# Side-chain requirements of a minibinder against a CopG domain protein

This site on a ribbon-helix-helix CopG domain-containing protein from the Patescibacteria group poses a mixed chemical problem. Its helices interleave charged and nonpolar side chains, and an adjoining strand offers backbone hydrogen bonds. A binder must cover the nonpolar surface without leaving buried polar groups unpaired.

Target sequence: MTTLSVPVPPKLEELVNSLVKRGYGANKADVVRKALELLAEEEAIKTVREAQQEVRDGKVLKGDIRRLIKNML

Starting minibinder, 85 residues: QSRPERLAKLLFNEGIKPYMSKDATEYYIALFGFKKAKEYIMLLMMLSGEVPEDDEEAAKEKFLSIMDKLIDEEEEKAKAKAAAQ

In silico complex, binder last:
């Protein structure tokens, strides 16, 4: 478990408080954790788009798909 | 369906499947984008509680399980199509 100390503008704090009040998260920390998860999801989607472009650019590995996926883990 | 599962299907359907051979035996996989997407998906599995927190091996196994299922489905489609010809 790690703690991040992040100064936030008053308007952003108001948003976090309103999200707790609306039930988006159980507390401020939960709201922040859920926001970071959403950001991770957005980044994953962006990397899928980058992967499509990499294939078009020829930046690829070719072969048996199960072996390729396993080797990248 | 969980967020990590939706993202894993997105990665397969948009990042792998369009680049399959017709018999589903060979693929072209992006070098960096696939690895990065997989890392975010595995992170979300651990954060969501679908696998134990900080258990990277469990996340790898779950990710592989999802990919194997999707690949199996595409291989079965290819076999069925060949048998019908």
């Amino acid at each position: 478990m790690t703690t991040l100390s992040v100064p936030v503008p008053p308007k952003l704090e108001e948003l976090v408080n309103s999200l707790v009040k609306r039930g988006y998260g159980a507390n401020k920390a939960d709201v922040v954790r859920k926001a970071l998860e959403l950001l991770a999801e957005e980044e994953a989607i962006k990397t899928v788009r980058e992967a499509q472009q990499e294939v078009r650019d020829g930046k690829v590995l070719k072969g048996d798909i199960r072996r390729l996926i396993k080797n990248m883990l | 369906q969980s967020r990590p599962e939706r993202l894993a299907k997105l990665l397969f359907n948009e990042g792998i499947k369009p680049y399959m051979s017709k018999d589903a035996t060979e693929y072209y996989i992006a070098l960096f984008g696939f690895k990065k997407a997989k890392e975010y998906i595995m992170l979300l599995m651990m954060l969501s509680g679908e696998v134990p927190e900080d258990d990277e091996e469990a996340a790898k196994e779950k990710f592989l399980s999802i990919m194997d299922k999707l690949i199996d489905e595409e291989e079965e489609k290819a076999k069925a199509k060949a048998a019908a010809q």

The binder's first two helices lie against the target's helical stretch from Glu37 to Val55. Its strand pairs with target Leu61 and Gly63, and its third helix meets the target between Ile65 and Leu73. Below, residues belong to the binder unless assigned to the target. All structures and binding effects come from computation, not measurement.

## 1. p.Tyr28Phe

In the prediction, p.Tyr28Phe appears to compromise binding severely. Tyr28, on the strand, rests against target Val60 and Lys62, whereas the mutant cannot be placed reliably. Phenylalanine lacks only the hydroxyl, suggesting that this group matters, although the contacts do not show why.

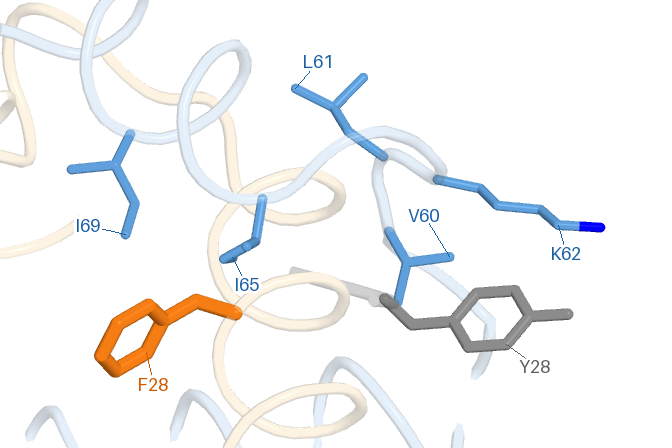
The p.Tyr28Phe change overlaid on the earlier pose, with the old side chain gray, the new one orange, and target Val60, Leu61, Lys62, Ile65 and Ile69 blue. In every panel, a dashed line is a polar contact in that particular model; a bond that most other predictions lack is treated as absent in the text.

## 2. p.Leu10Tyr

Introduced into the starting design, p.Leu10Tyr leaves predicted binding essentially unaltered. Leu10, in the first helix, only grazes target Ile45 and Val48, while the larger tyrosine packs against both. The added contact brings no evident advantage, and leucine stays.

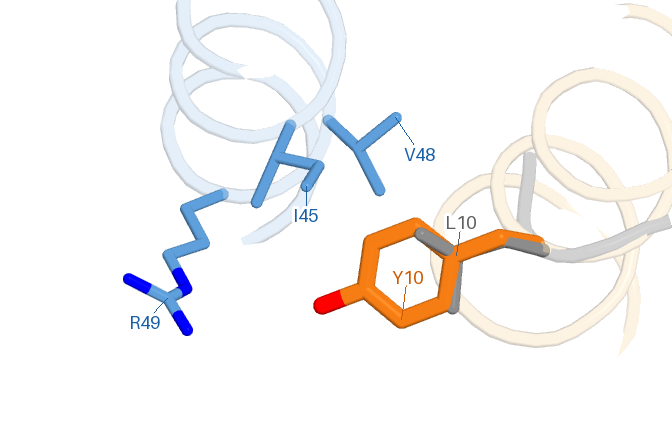
The p.Leu10Tyr change beside target Ile45, Val48 and Arg49.

## 3. p.Leu31Tyr and p.Ala37Gly

For p.Leu31Tyr with p.Ala37Gly, the computed verdict is strongly detrimental. Loop residue Leu31 ordinarily pairs its backbone with target Lys59 and packs against target Lys59, Val60 and Leu61; Ala37, in the second helix, touches target Thr47. No dependable bound arrangement emerges. Tyrosine may crowd the loop, or glycine may loosen the helix.

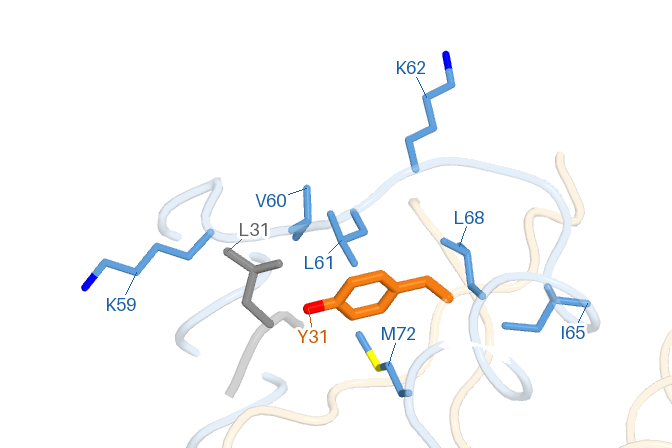
The p.Leu31Tyr change overlaid on the earlier pose, with target Lys59, Val60, Leu61, Lys62, Ile65, Leu68 and Met72.

## 4. p.Ile16Val and p.Thr25Leu

A mutant carrying p.Ile16Val and p.Thr25Leu is expected to fall far behind the starting design. Ile16, in the first helix, packs against target Ile65, and loop residue Thr25 skims target Gly63, Asp64 and Ile65. Valine shortens a nonpolar side chain and leucine replaces a polar one, but the mutant's placement is uncertain and neither can be blamed alone.

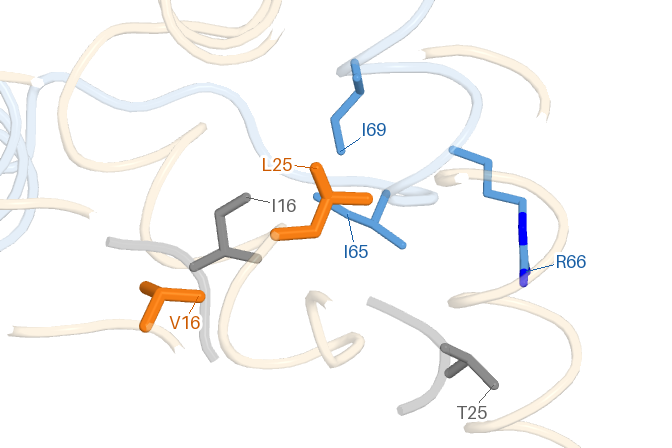
The p.Ile16Val and p.Thr25Leu changes overlaid on the earlier pose, with target Ile65, Arg66 and Ile69.

## 5. p.Leu31Ile and p.Lys36Asp

As modelled, p.Leu31Ile with p.Lys36Asp appears to weaken binding greatly. No trustworthy pose results. Lys36, in the second helix, normally forms a salt bridge with target Glu50, which aspartate could repel. Isoleucine, branching nearer the backbone, might also disturb the loop's fit against target Lys59 to Leu61.

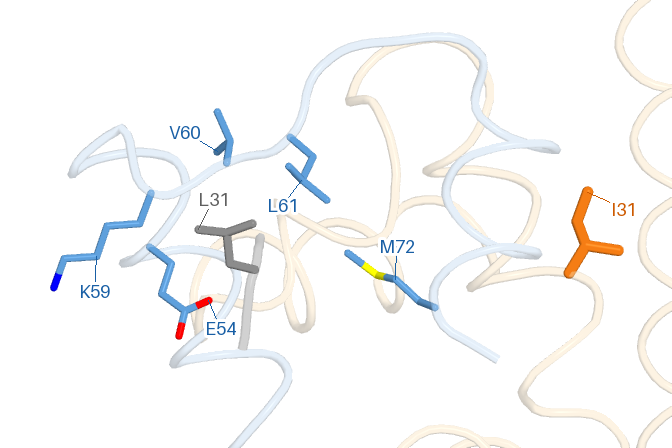
The p.Leu31Ile change overlaid on the earlier pose, with target Glu54, Lys59, Val60, Leu61 and Met72.

## 6. p.Phe32Gly and p.Lys38Met

Swapped into the starting design, p.Phe32Gly and p.Lys38Met boost predicted binding. Loop position 32 keeps its backbone hydrogen bond to target Glu54. In the second helix, Met38 gives up lysine's hydrogen bond to the target Met72 backbone and packs against that residue as well as target Leu73, where Met42 replaces Phe63 as a contact. Methionine plausibly suits this nonpolar patch, though its contribution is not isolated. Both changes are carried forward.

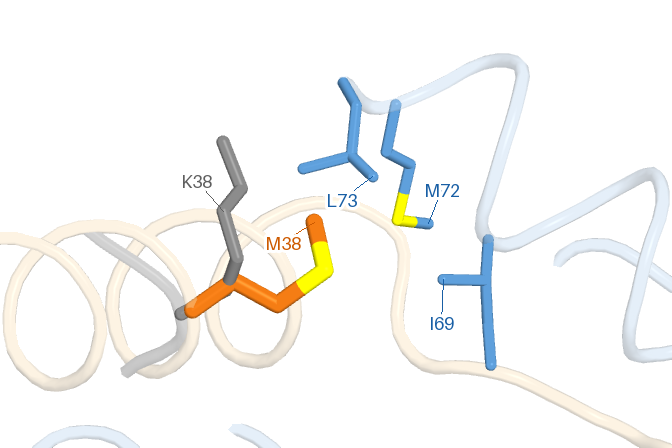
The p.Lys38Met change beside target Ile69, Met72 and Leu73.

## 7. p.Tyr27Ile and p.Leu31Phe

The computed verdict on p.Tyr27Ile with p.Leu31Phe is detrimental. Ile27 preserves the strand's contacts with target Gly63 and Ile65. Phe31, however, loses the backbone bond to target Lys59 and lies against target Leu61 and Met72, while Gly32 releases target Glu54. Loop distortion may outweigh new contacts elsewhere, including a backbone bond from Thr25 to target Ile65.

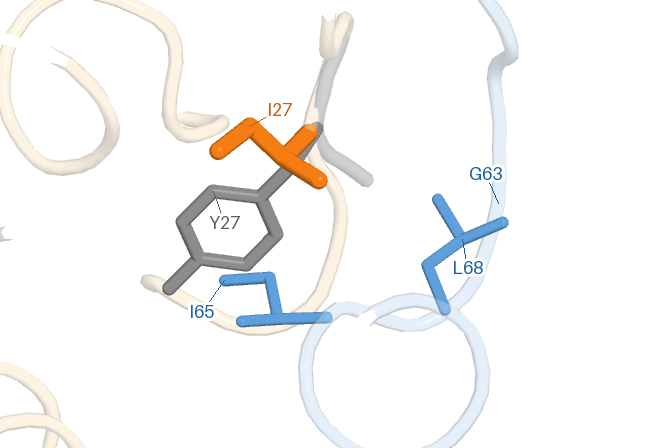
The p.Tyr27Ile change beside target Gly63, Ile65 and Leu68.

## 8. p.Ala37Thr

The p.Ala37Thr mutant is predicted to come out ahead of the best design so far. In that design, Ala37 makes a backbone hydrogen bond to target Thr47. Threonine bonds to both target Thr47 and the backbone of target Val48, and also packs against that valine, although Leu7 loses target Ile45. Its hydroxyl and methyl groups seem to match this partly polar surface. The change is kept.

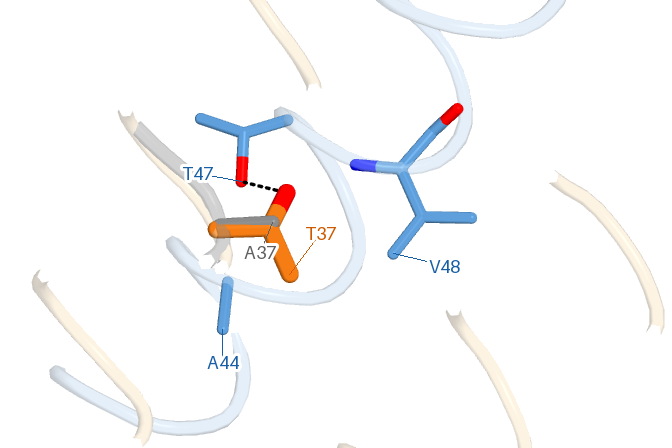
The p.Ala37Thr change beside target Ala44, Thr47 and Val48.

## 9. p.Ile29Ser

By the calculation, p.Ile29Ser appears to compromise binding. Ile29 pairs its strand backbone with target Leu61 and nestles among target Ile65, Leu68 and Met72. Serine makes only glancing contacts, and Gly32 loses its bond to target Glu54. A substantial nonpolar side chain probably holds the strand in place, so isoleucine stays.

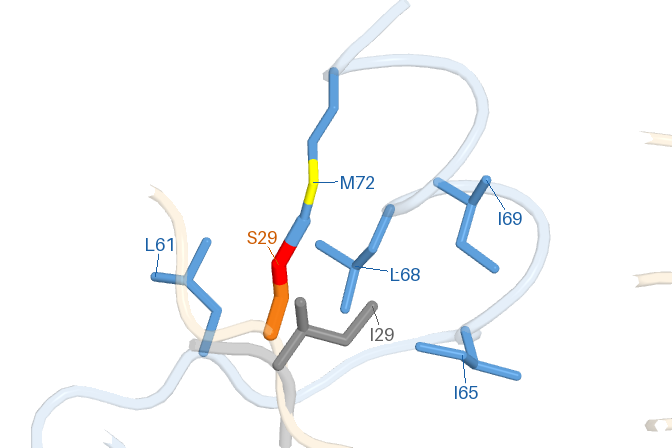
The p.Ile29Ser change beside target Leu61, Ile65, Leu68, Ile69 and Met72.

## 10. p.Tyr27Gly

Placed in the best design so far, p.Tyr27Gly strengthens predicted binding. Glycine forfeits the ring's packing against target Ile65 but retains the backbone bond to target Gly63, and Thr25 gains one to target Ile65. Glu26 trades its salt bridge with target Lys62 for contact with target Gly63, and Leu11 leaves target Val48. Longer backbone pairing may explain the gain, although the same Thr25 bond does not rescue mutant 7. Glycine is carried forward.

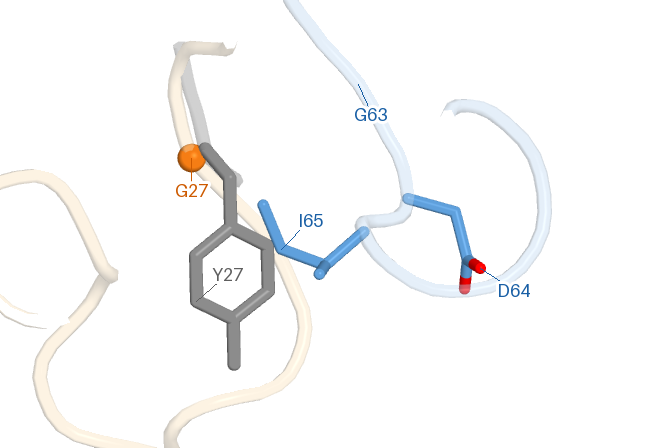
The p.Tyr27Gly change beside target Gly63, Asp64 and Ile65.

## 11. p.Gly33Ser and p.Phe34Trp

For p.Gly33Ser with p.Phe34Trp, the predicted effect is highly detrimental. At the start of the second helix, Ser33 keeps the backbone bond to target Glu54, adds hydrogen bonds to target Glu50 and Glu54, and touches target Ala51. Trp34, like phenylalanine, meets target Ile69 and Met72. However, Ile29 loses target Ile65, Lys36 stops packing against target Glu50, and Thr37 loses its bond to target Val48. The combined bulk may displace these neighbours.

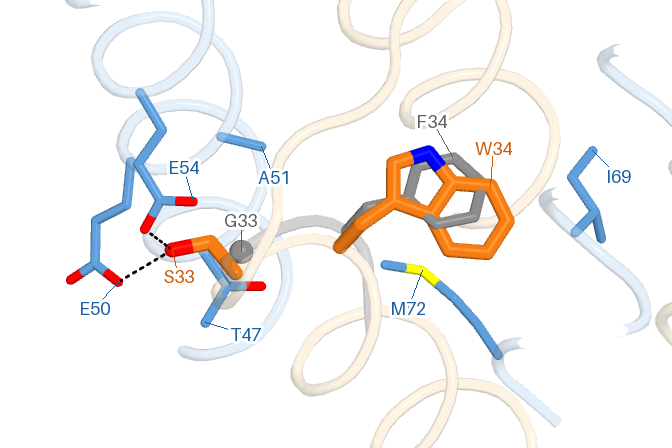
The p.Gly33Ser and p.Phe34Trp changes beside target Thr47, Glu50, Ala51, Glu54, Ile69 and Met72.

## 12. p.Arg6Thr and p.Leu64Trp

Together, p.Arg6Thr and p.Leu64Trp are expected to come out level with the best design so far. The first helix loses the salt bridge from Arg6 to target Glu41. In the third, Trp64 reaches beyond target Leu73 to target Arg66, Ile69 and Lys70. The effects may cancel, or both may be small; neither change is kept.

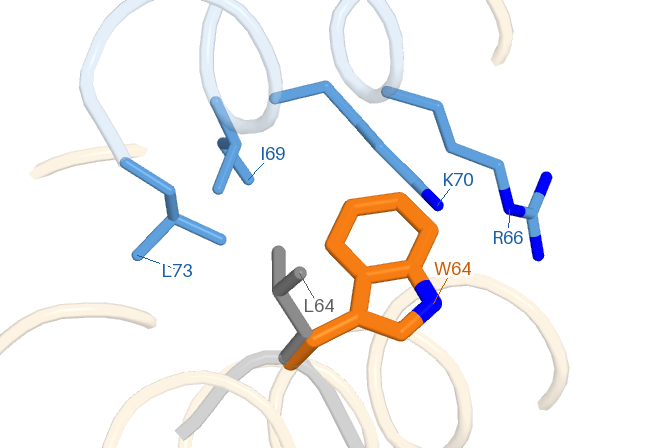
The p.Leu64Trp change beside target Arg66, Ile69, Lys70 and Leu73.

## 13. p.Leu64Glu

In the model, p.Leu64Glu appears to be neutral. Glutamate maintains contact with target Leu73 and adds a salt bridge to target Lys70. The cost of taking water from these charges may offset their attraction, and leucine stays.

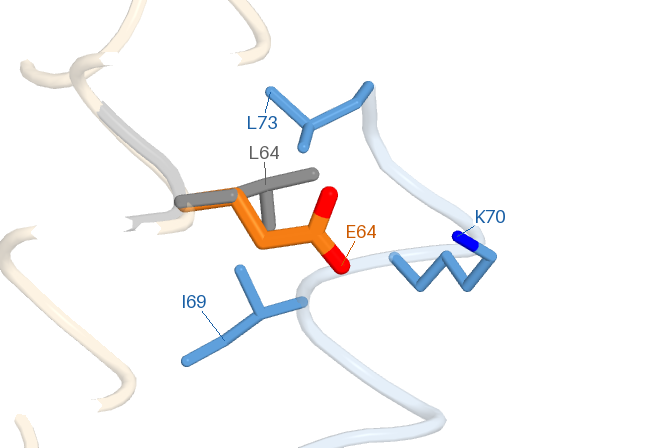
The p.Leu64Glu change beside target Ile69, Lys70 and Leu73.

## 14. p.Ile71Tyr

Swapped into the best design so far, p.Ile71Tyr scarcely alters predicted binding. Either side chain, in the third helix, lies against target Ile65 and Arg66. Met20 and Ile29 gain contacts with target Ile65 and Ile69 respectively, while Thr25 and Met67 lose theirs. This apparently even exchange is not adopted.

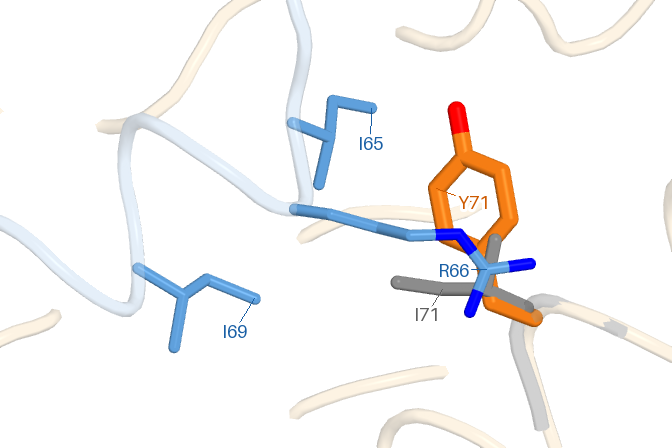
The p.Ile71Tyr change beside target Ile65, Arg66 and Ile69.

## 15. p.Gly32Tyr

The computed effect of p.Gly32Tyr is inconsequential. The backbone bond to target Glu54 persists, and the ring now rests against that residue. Phenylalanine, glycine and tyrosine all support this bond, suggesting that the backbone matters most here. Glycine stays.

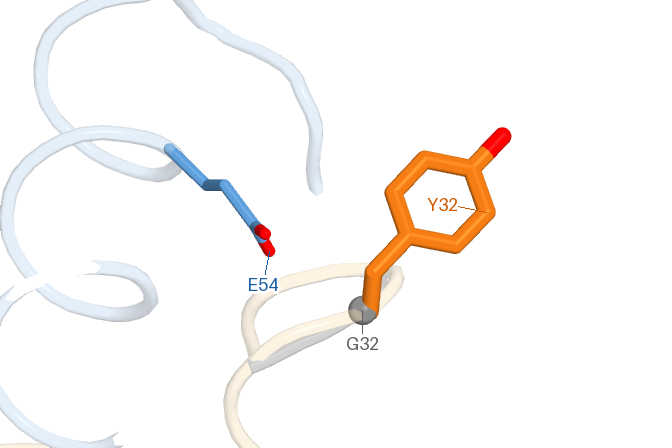
The p.Gly32Tyr change beside target Glu54.

## 16. p.Phe34His

The p.Phe34His mutant is predicted to stand level with the best design so far. Histidine keeps contact with target Met72 and exchanges target Ile69 for target Ala51. A smaller, more polar ring thus seems tolerated, but it is not adopted.

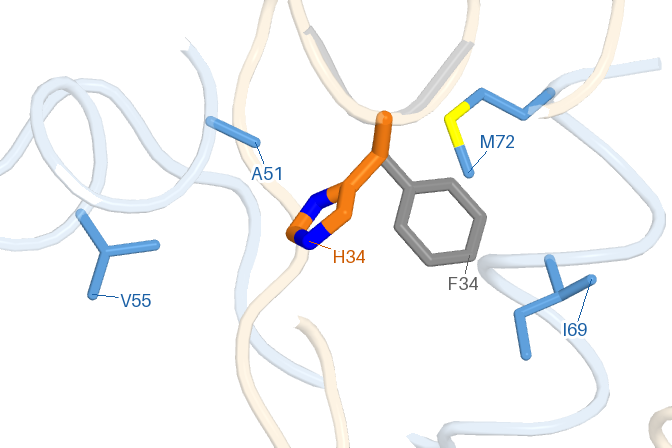
The p.Phe34His change beside target Ala51, Val55, Ile69 and Met72.

## What the predictions favor

The best design overall combines p.Tyr27Gly, p.Phe32Gly, p.Ala37Thr and p.Lys38Met. Its predicted binding ranks far above that of the starting design, and its interface is modelled with confidence.

Final sequence: QSRPERLAKLLFNEGIKPYMSKDATEGYIALGGFKKTMEYIMLLMMLSGEVPEDDEEAAKEKFLSIMDKLIDEEEEKAKAKAAAQ

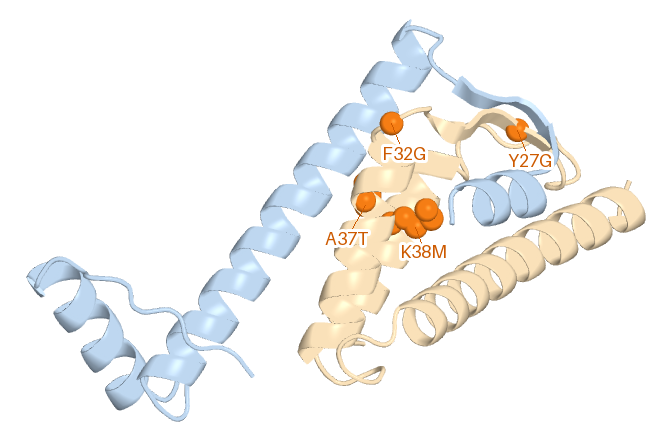
The whole final complex, with the target pale blue, the binder pale orange and side chains that differ from the start as orange spheres.

The predictions favor a binder whose backbone pairs with target Lys59, Leu61, Gly63 and Ile65, supported by tyrosine at 28, nonpolar isoleucine at 29 and glycine at 27. In the second helix, they favor threonine at 37 against target Thr47 and Val48, and probably methionine at 38 against target Met72 and Leu73. Complementary charges surround this core, though none is tested alone: Arg3, Arg6 and Lys36 face target glutamates, while Asp68, Asp72 and Glu75 face target Arg66.

Positions 10, 32, 34, 64 and 71 each accept an alternative without predicted gain, so extra contact is not sufficient in itself. The predictions argue against removing the hydroxyl at 28 or placing a small polar residue at 29. More tentatively, because the evidence comes from paired changes, they disfavor replacing Leu31, reversing the charge at 36 and enlarging positions 33 and 34 together.